# Substitutions in a nanobody against a ubiquitin-like domain-containing protein

The target is a ubiquitin-like domain-containing protein from Candidatus Kentron sp. TC, possibly just one domain of it.

Target sequence: MANEEIKVTLVVPPNDQHIEIELDNSFRPGEIINNLIQEDILPSIQEGYRLAIKGGNELMDRPISEQGVIVGSVLRVLPNTDAGAGLWLIFELFV

Starting nanobody, numbered sequentially: QVQLQESGGGLVQAGGSLRLSCAASGSISKDQEMGWYRQAPGKQRELLASISPDGATEYADSVKDRFTISRDNAKNTVYLQINSLKPEDTAVYYCNSDQESKVFGYVQYWGQGTQVTVSS

Everything said here about structures and binding comes from computational predictions, not measurements.

## 1. K102R and F104V

The K102R/F104V variant is predicted to lose much of its affinity, so the starting design remains the template. In the binder's CDR3 loop, Phe104 nestles among the target's Ile21, Leu23, Asn35, Leu36 and Ile41, while Lys102 only grazes target Glu39. The variant cannot be placed reliably on the target. Valine is probably too small for that mostly hydrophobic patch, but the two substitutions are not tested separately.

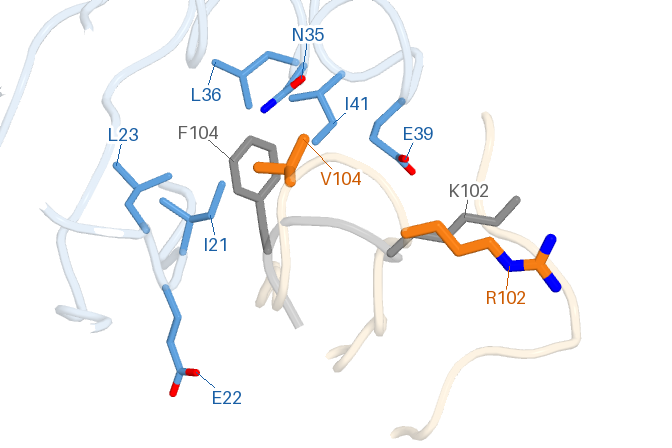
F104V and K102R near target Ile21, Leu23, Leu36 and Glu39, with old side chains gray, new ones orange and target residues blue. The close-ups each come from a single predicted structure, whose polar contacts are dashed; the description keeps to bonds found in a majority of the models.

## 2. S101P

Modelling S101P suggests far poorer binding, and it is dropped. Ser101 in CDR3 hydrogen-bonds to Glu39 on a target helix, which proline hardly reaches. The loop gains some contacts, including backbone hydrogen bonds, but binder Val103, Phe104 and Val107 lose their contacts with target Phe27, Ile41 and Ile19, respectively. Proline's ring restricts the backbone and may force a less suitable loop shape.

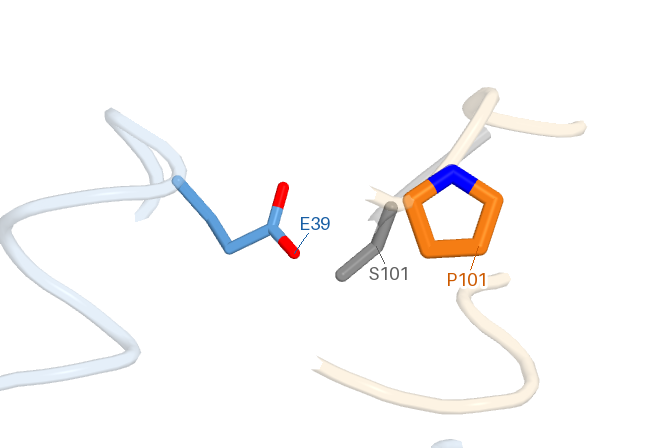
S101P beside target Glu39.

## 3. S101G and Q108R

Once S101G and Q108R are made, the predicted interaction is strengthened, and this variant becomes the template. Arg108 in CDR3 keeps the backbone hydrogen bond to Glu20 on a target strand and now also lies against that acidic residue. Gly101 gives up serine's bond to target Glu39, but binder Lys102 gains a backbone hydrogen bond to Glu39 and a salt bridge to target Asp40. Binder Val103 trades target Phe27 for Gln38, and Phe104 leaves target Ile41.

Glycine may let the loop resettle, and arginine suits an acidic surface, though neither can be credited alone. Evidently the serine's hydrogen bond can be spared.

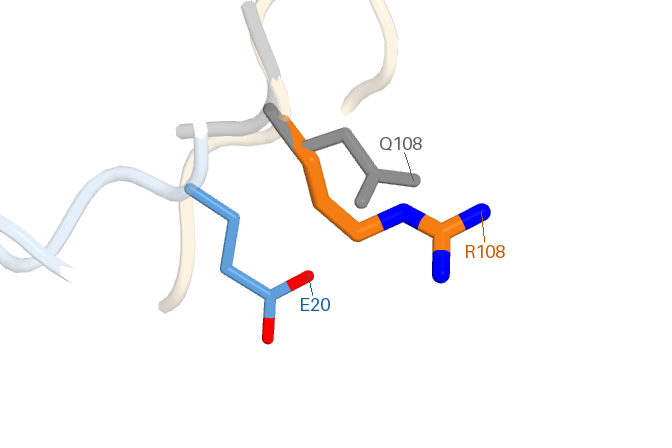
Q108R beside target Glu20.

## 4. K102P

With K102P, the binder's predicted affinity falls, and the template stays. Proline still touches target Glu39, but it has neither a backbone NH nor a charge, and both the hydrogen bond to Glu39 and the salt bridge to target Asp40 disappear. Those losses likely explain the result. Binder Val103 also parts from target Gln38.

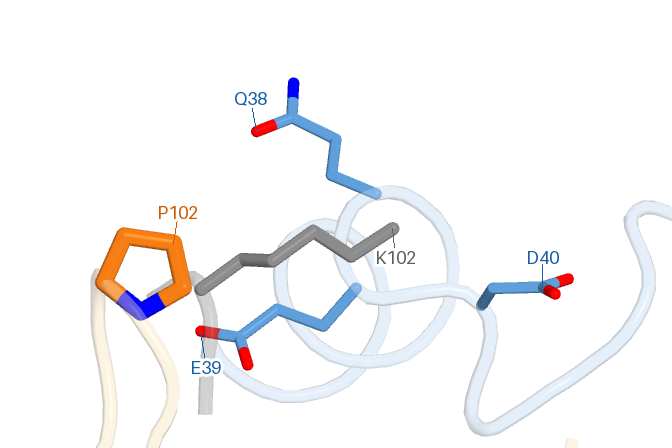
K102P near target Gln38, Glu39 and Asp40.

## 5. K102V and Y109S

The K102V/Y109S variant is expected to lose affinity and is set aside. Val102 retains the backbone bond to target Glu39 but cannot pair with Asp40. At the end of CDR3, Tyr109 rests against target Gln17 and Ile19, which the short serine scarcely reaches. Binder Val103 and Phe104 also lose contacts with the target helix, although Gln1 gains hydrogen bonds to target Asp40. Either substitution could be responsible.

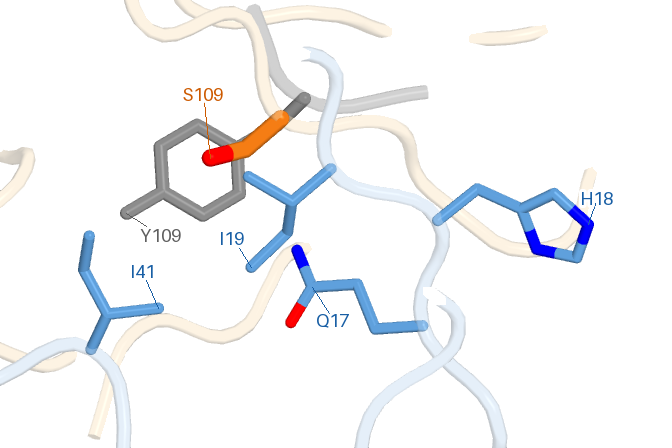
Y109S near target Gln17, His18, Ile19 and Ile41.

## 6. K102Y

The prediction for K102Y points to poorer binding, so lysine stays. Tyrosine preserves the backbone bond to target Glu39 but loses lysine's packing there and its salt bridge to target Asp40. Contacts also shift at binder Val103, Phe104 and Arg108. Proline, valine and tyrosine all remove the positive charge, which suggests that the backbone bond alone is not enough.

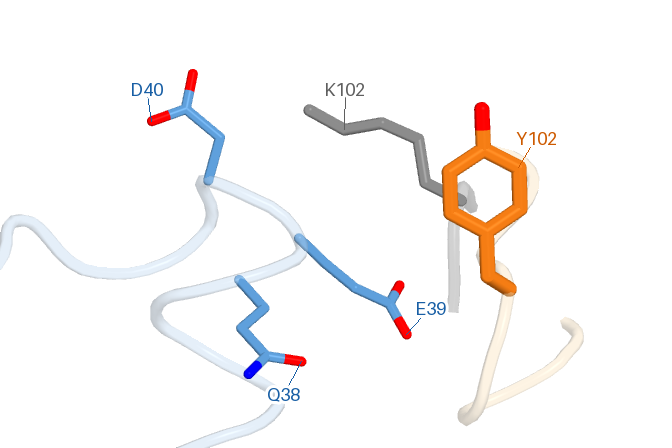
K102Y near target Gln38, Glu39 and Asp40.

## 7. V103S and Y109S

Once V103S and Y109S are made, the modelled interaction is undermined, and neither is kept. Binder Val103 sits against Asn35, Gln38 and Glu39 on the target helix. Serine adds a hydrogen bond to Asn35 but gives up packing against the other two, while Ser109 again largely lets go of target Gln17 and Ile19.

Binder Lys102 also loses its salt bridge, and new backbone bonds from Gly105 and Tyr106 to target Glu22 apparently do not compensate. Y109S now appears in two poorer variants, making it a suspect, though neither isolates it.

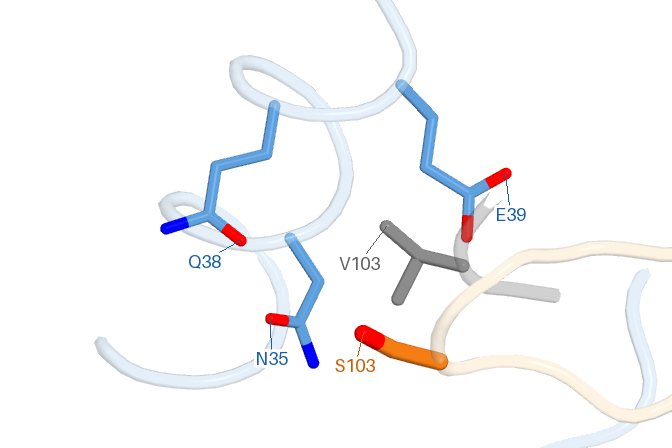
V103S near target Asn35, Gln38 and Glu39.

## 8. Y106L

With Y106L, predicted affinity holds about steady, and the template is unchanged. Tyrosine and leucine at this CDR3 position both just brush target Glu20 and Ile21, so there seems to be little interaction to lose and none gained.

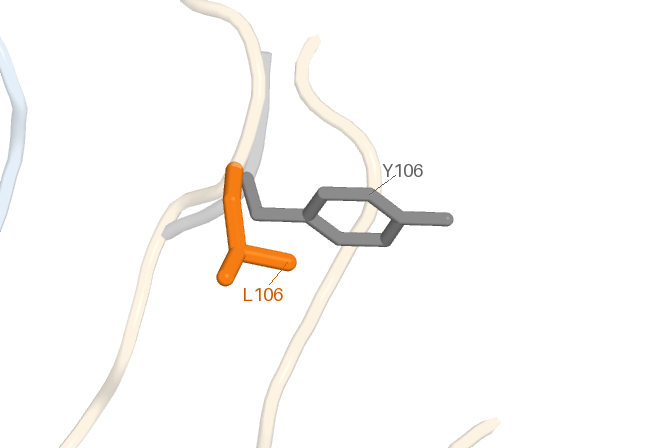
Y106L, with no target residue close enough to be drawn.

## 9. V103L

The V103L variant is predicted to lose affinity, so valine stays. Leucine touches the same target residues, Asn35, Gln38 and Glu39, and keeps the backbone bond to Glu39. Next door, however, binder Lys102 loses its salt bridge to target Asp40. The extra bulk may nudge the loop, so even a conservative substitution can cost a neighbour its contact.

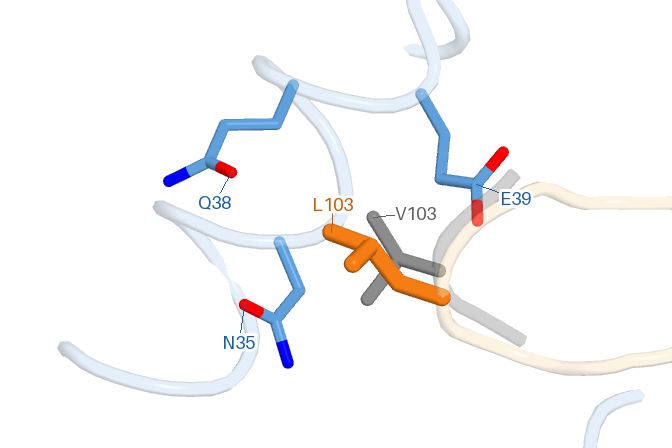
V103L near target Asn35, Gln38 and Glu39.

## 10. R108H

Modelling R108H suggests essentially unchanged binding, and the template keeps arginine. Histidine makes the same backbone hydrogen bond and packing contact with target Glu20. Since histidine is mostly neutral, a full positive charge seems unnecessary here.

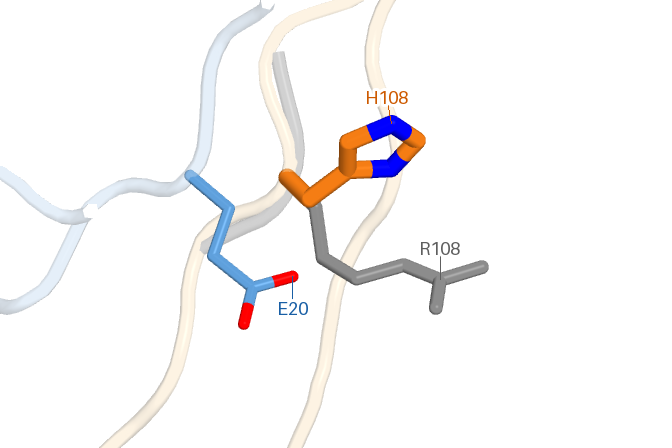
R108H beside target Glu20.

## 11. Y106F

Once Y106F is made, the computed interaction is strengthened, giving a new template. Where tyrosine only skimmed target Glu20 and Ile21, phenylalanine lies against target Glu22. Removing the hydroxyl may let the flat ring settle along the strand in a way leucine does not. The gain comes despite lost packing between binder Val103 and target Glu39, and between binder Phe104 and target Leu23.

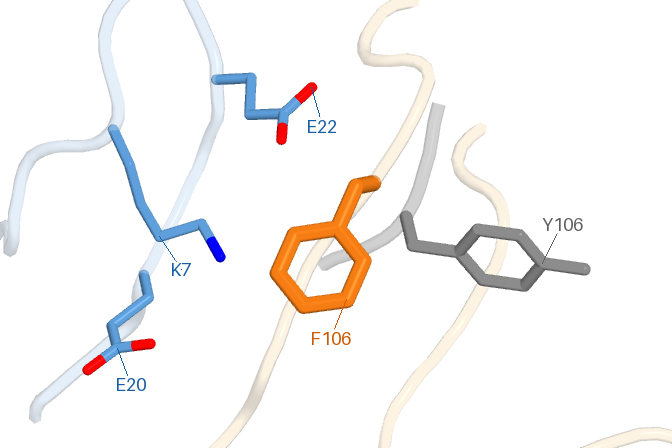
Y106F near target Lys7, Glu20 and Glu22.

## 12. V103R

With V103R, predicted affinity falls, and the substitution is discarded. Arginine keeps valine's contacts with target Asn35 and Gln38 and the backbone bond to Glu39, and it even adds packing against Glu39. The contacts do not explain this loss.

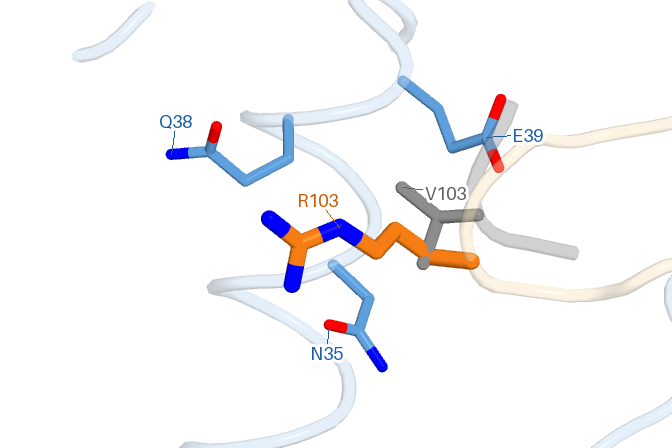
V103R near target Asn35, Gln38 and Glu39.

## 13. F104H

The F104H variant is expected to keep roughly the template's affinity and is not adopted. Histidine stays against target Ile21, Asn35 and Glu39, losing Leu36 but adding a hydrogen bond to Glu39. Packing against that glutamate also passes from binder Lys102 to Val107. A polar ring seems acceptable here, perhaps because the new bond offsets the lost hydrophobic contact.

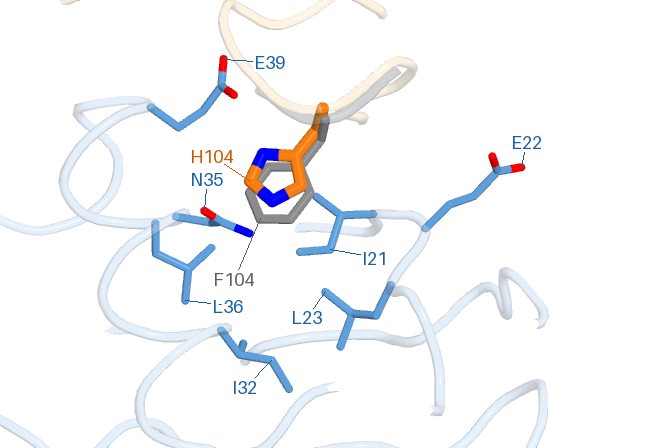
F104H near target Ile21, Asn35, Leu36 and Glu39.

## 14. K102H and V107K

The prediction for K102H with V107K suggests far poorer binding, and the template stands. No dependable bound arrangement emerges, so only the old contacts offer clues. Histidine would probably forfeit Lys102's salt bridge to target Asp40. Replacing binder Val107 with lysine would put a long, charged side chain against hydrophobic target Ile21. Either or both could do the damage.

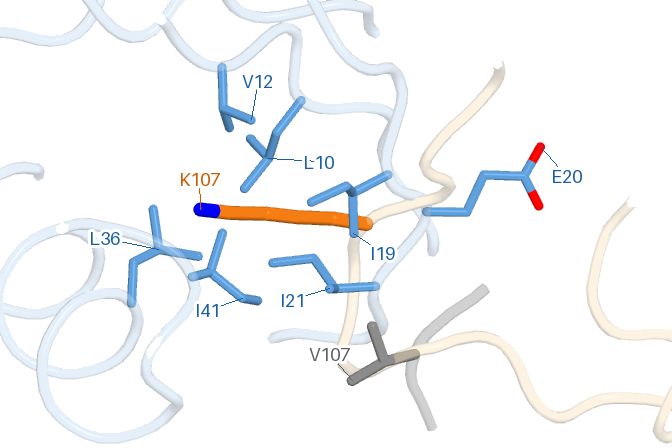
V107K, laid onto the template's pose, near target Ile19, Ile21, Leu36 and Ile41.

## 15. Q99G

Once Q99G is made, the predicted interaction is strengthened, and the variant becomes the template. Neither glutamine nor glycine at this CDR3 position makes a lasting contact with the target, so direct contacts do not account for the gain. Glycine might help the loop adopt its bound shape.

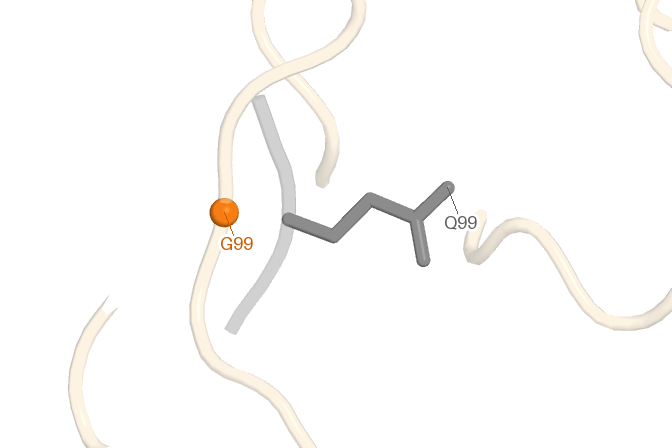
Q99G, with no target residue close enough to be drawn.

## 16. V103Y

With V103Y, computed affinity falls, so valine is retained. Tyrosine still meets target Asn35 and Gln38 and keeps the backbone bond to Glu39, but no longer lies against that glutamate. Binder Lys102 loses its salt bridge to target Asp40, and Phe104 its backbone bond to target Glu39. As with leucine, a larger side chain seems to disturb its neighbours.

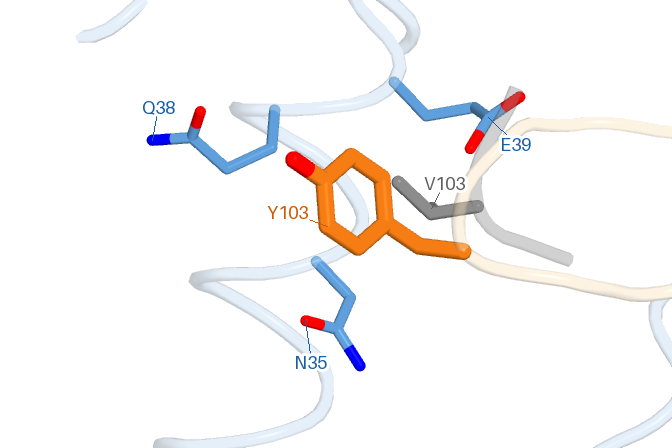
V103Y near target Asn35, Gln38 and Glu39.

## 17. F104K and R108K

The F104K/R108K variant is predicted to lose much of its affinity and is dropped. Its position on the target is too uncertain to assign contacts. In the template, Arg108 now forms a salt bridge with target Glu20, which lysine could in principle keep. F104K is the likelier culprit, since it swaps a ring for a charge beside target Ile21 and Leu36, but it is not tested alone.

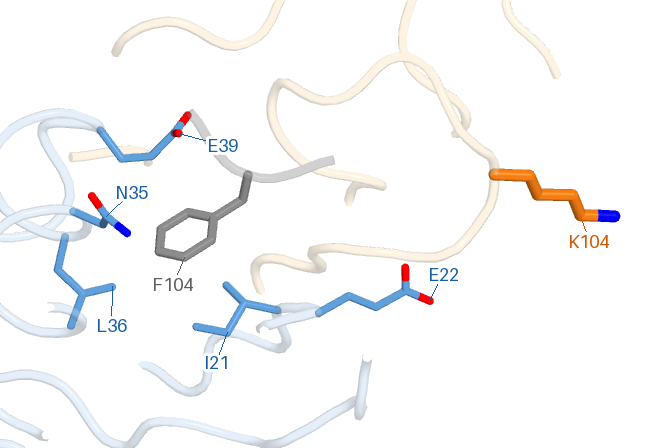
F104K, laid onto the template's pose, near target Ile21, Asn35, Leu36 and Glu39.

## The best design and what the target wants

The best design carries Q99G, S101G, Y106F and Q108R. It is predicted to bind far better than the start, with a confidently modelled interface.

Final sequence: QVQLQESGGGLVQAGGSLRLSCAASGSISKDQEMGWYRQAPGKQRELLASISPDGATEYADSVKDRFTISRDNAKNTVYLQINSLKPEDTAVYYCNSDGEGKVFGFVRYWGQGTQVTVSS

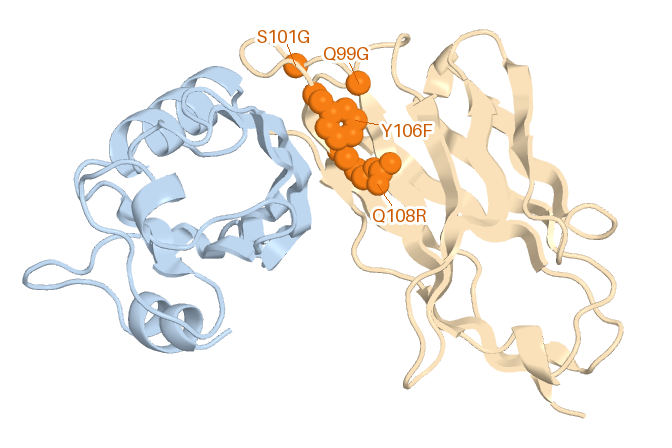
The final complex, with the target pale blue, the binder pale orange and side chains that differ from the start as orange spheres.

The predictions favor a CDR3 that grips both the target's helix and its neighbouring strand. On the helix side, binder residues 102 to 104 all make backbone hydrogen bonds to target Glu39. The preferred side chains are lysine at 102 to pair with target Asp40, compact valine at 103, and a ring at 104, phenylalanine or histidine, against target Ile21 and Asn35.

Along the strand, binder Phe106, Arg108 and framework Trp110 pair backbone to backbone with target Glu22, Glu20 and His18. Binder Val107 covers target Ile21, and Tyr109 covers target Ile19 and Ile41. Phenylalanine does best of the residues tried at 106, while 108 accepts arginine or histidine. Glycine is favored at 99 and, at least alongside Arg108, at 101.

The predictions argue against proline at 101 or 102, uncharged replacements for Lys102, and larger residues at 103. Valine or lysine at 104, lysine at 107 and serine at 103 or 109 also look risky, though each appears only with a second substitution. Although this target is acidic, positive charge seems useful where it meets a specific carboxylate, and is best kept off the hydrophobic patch.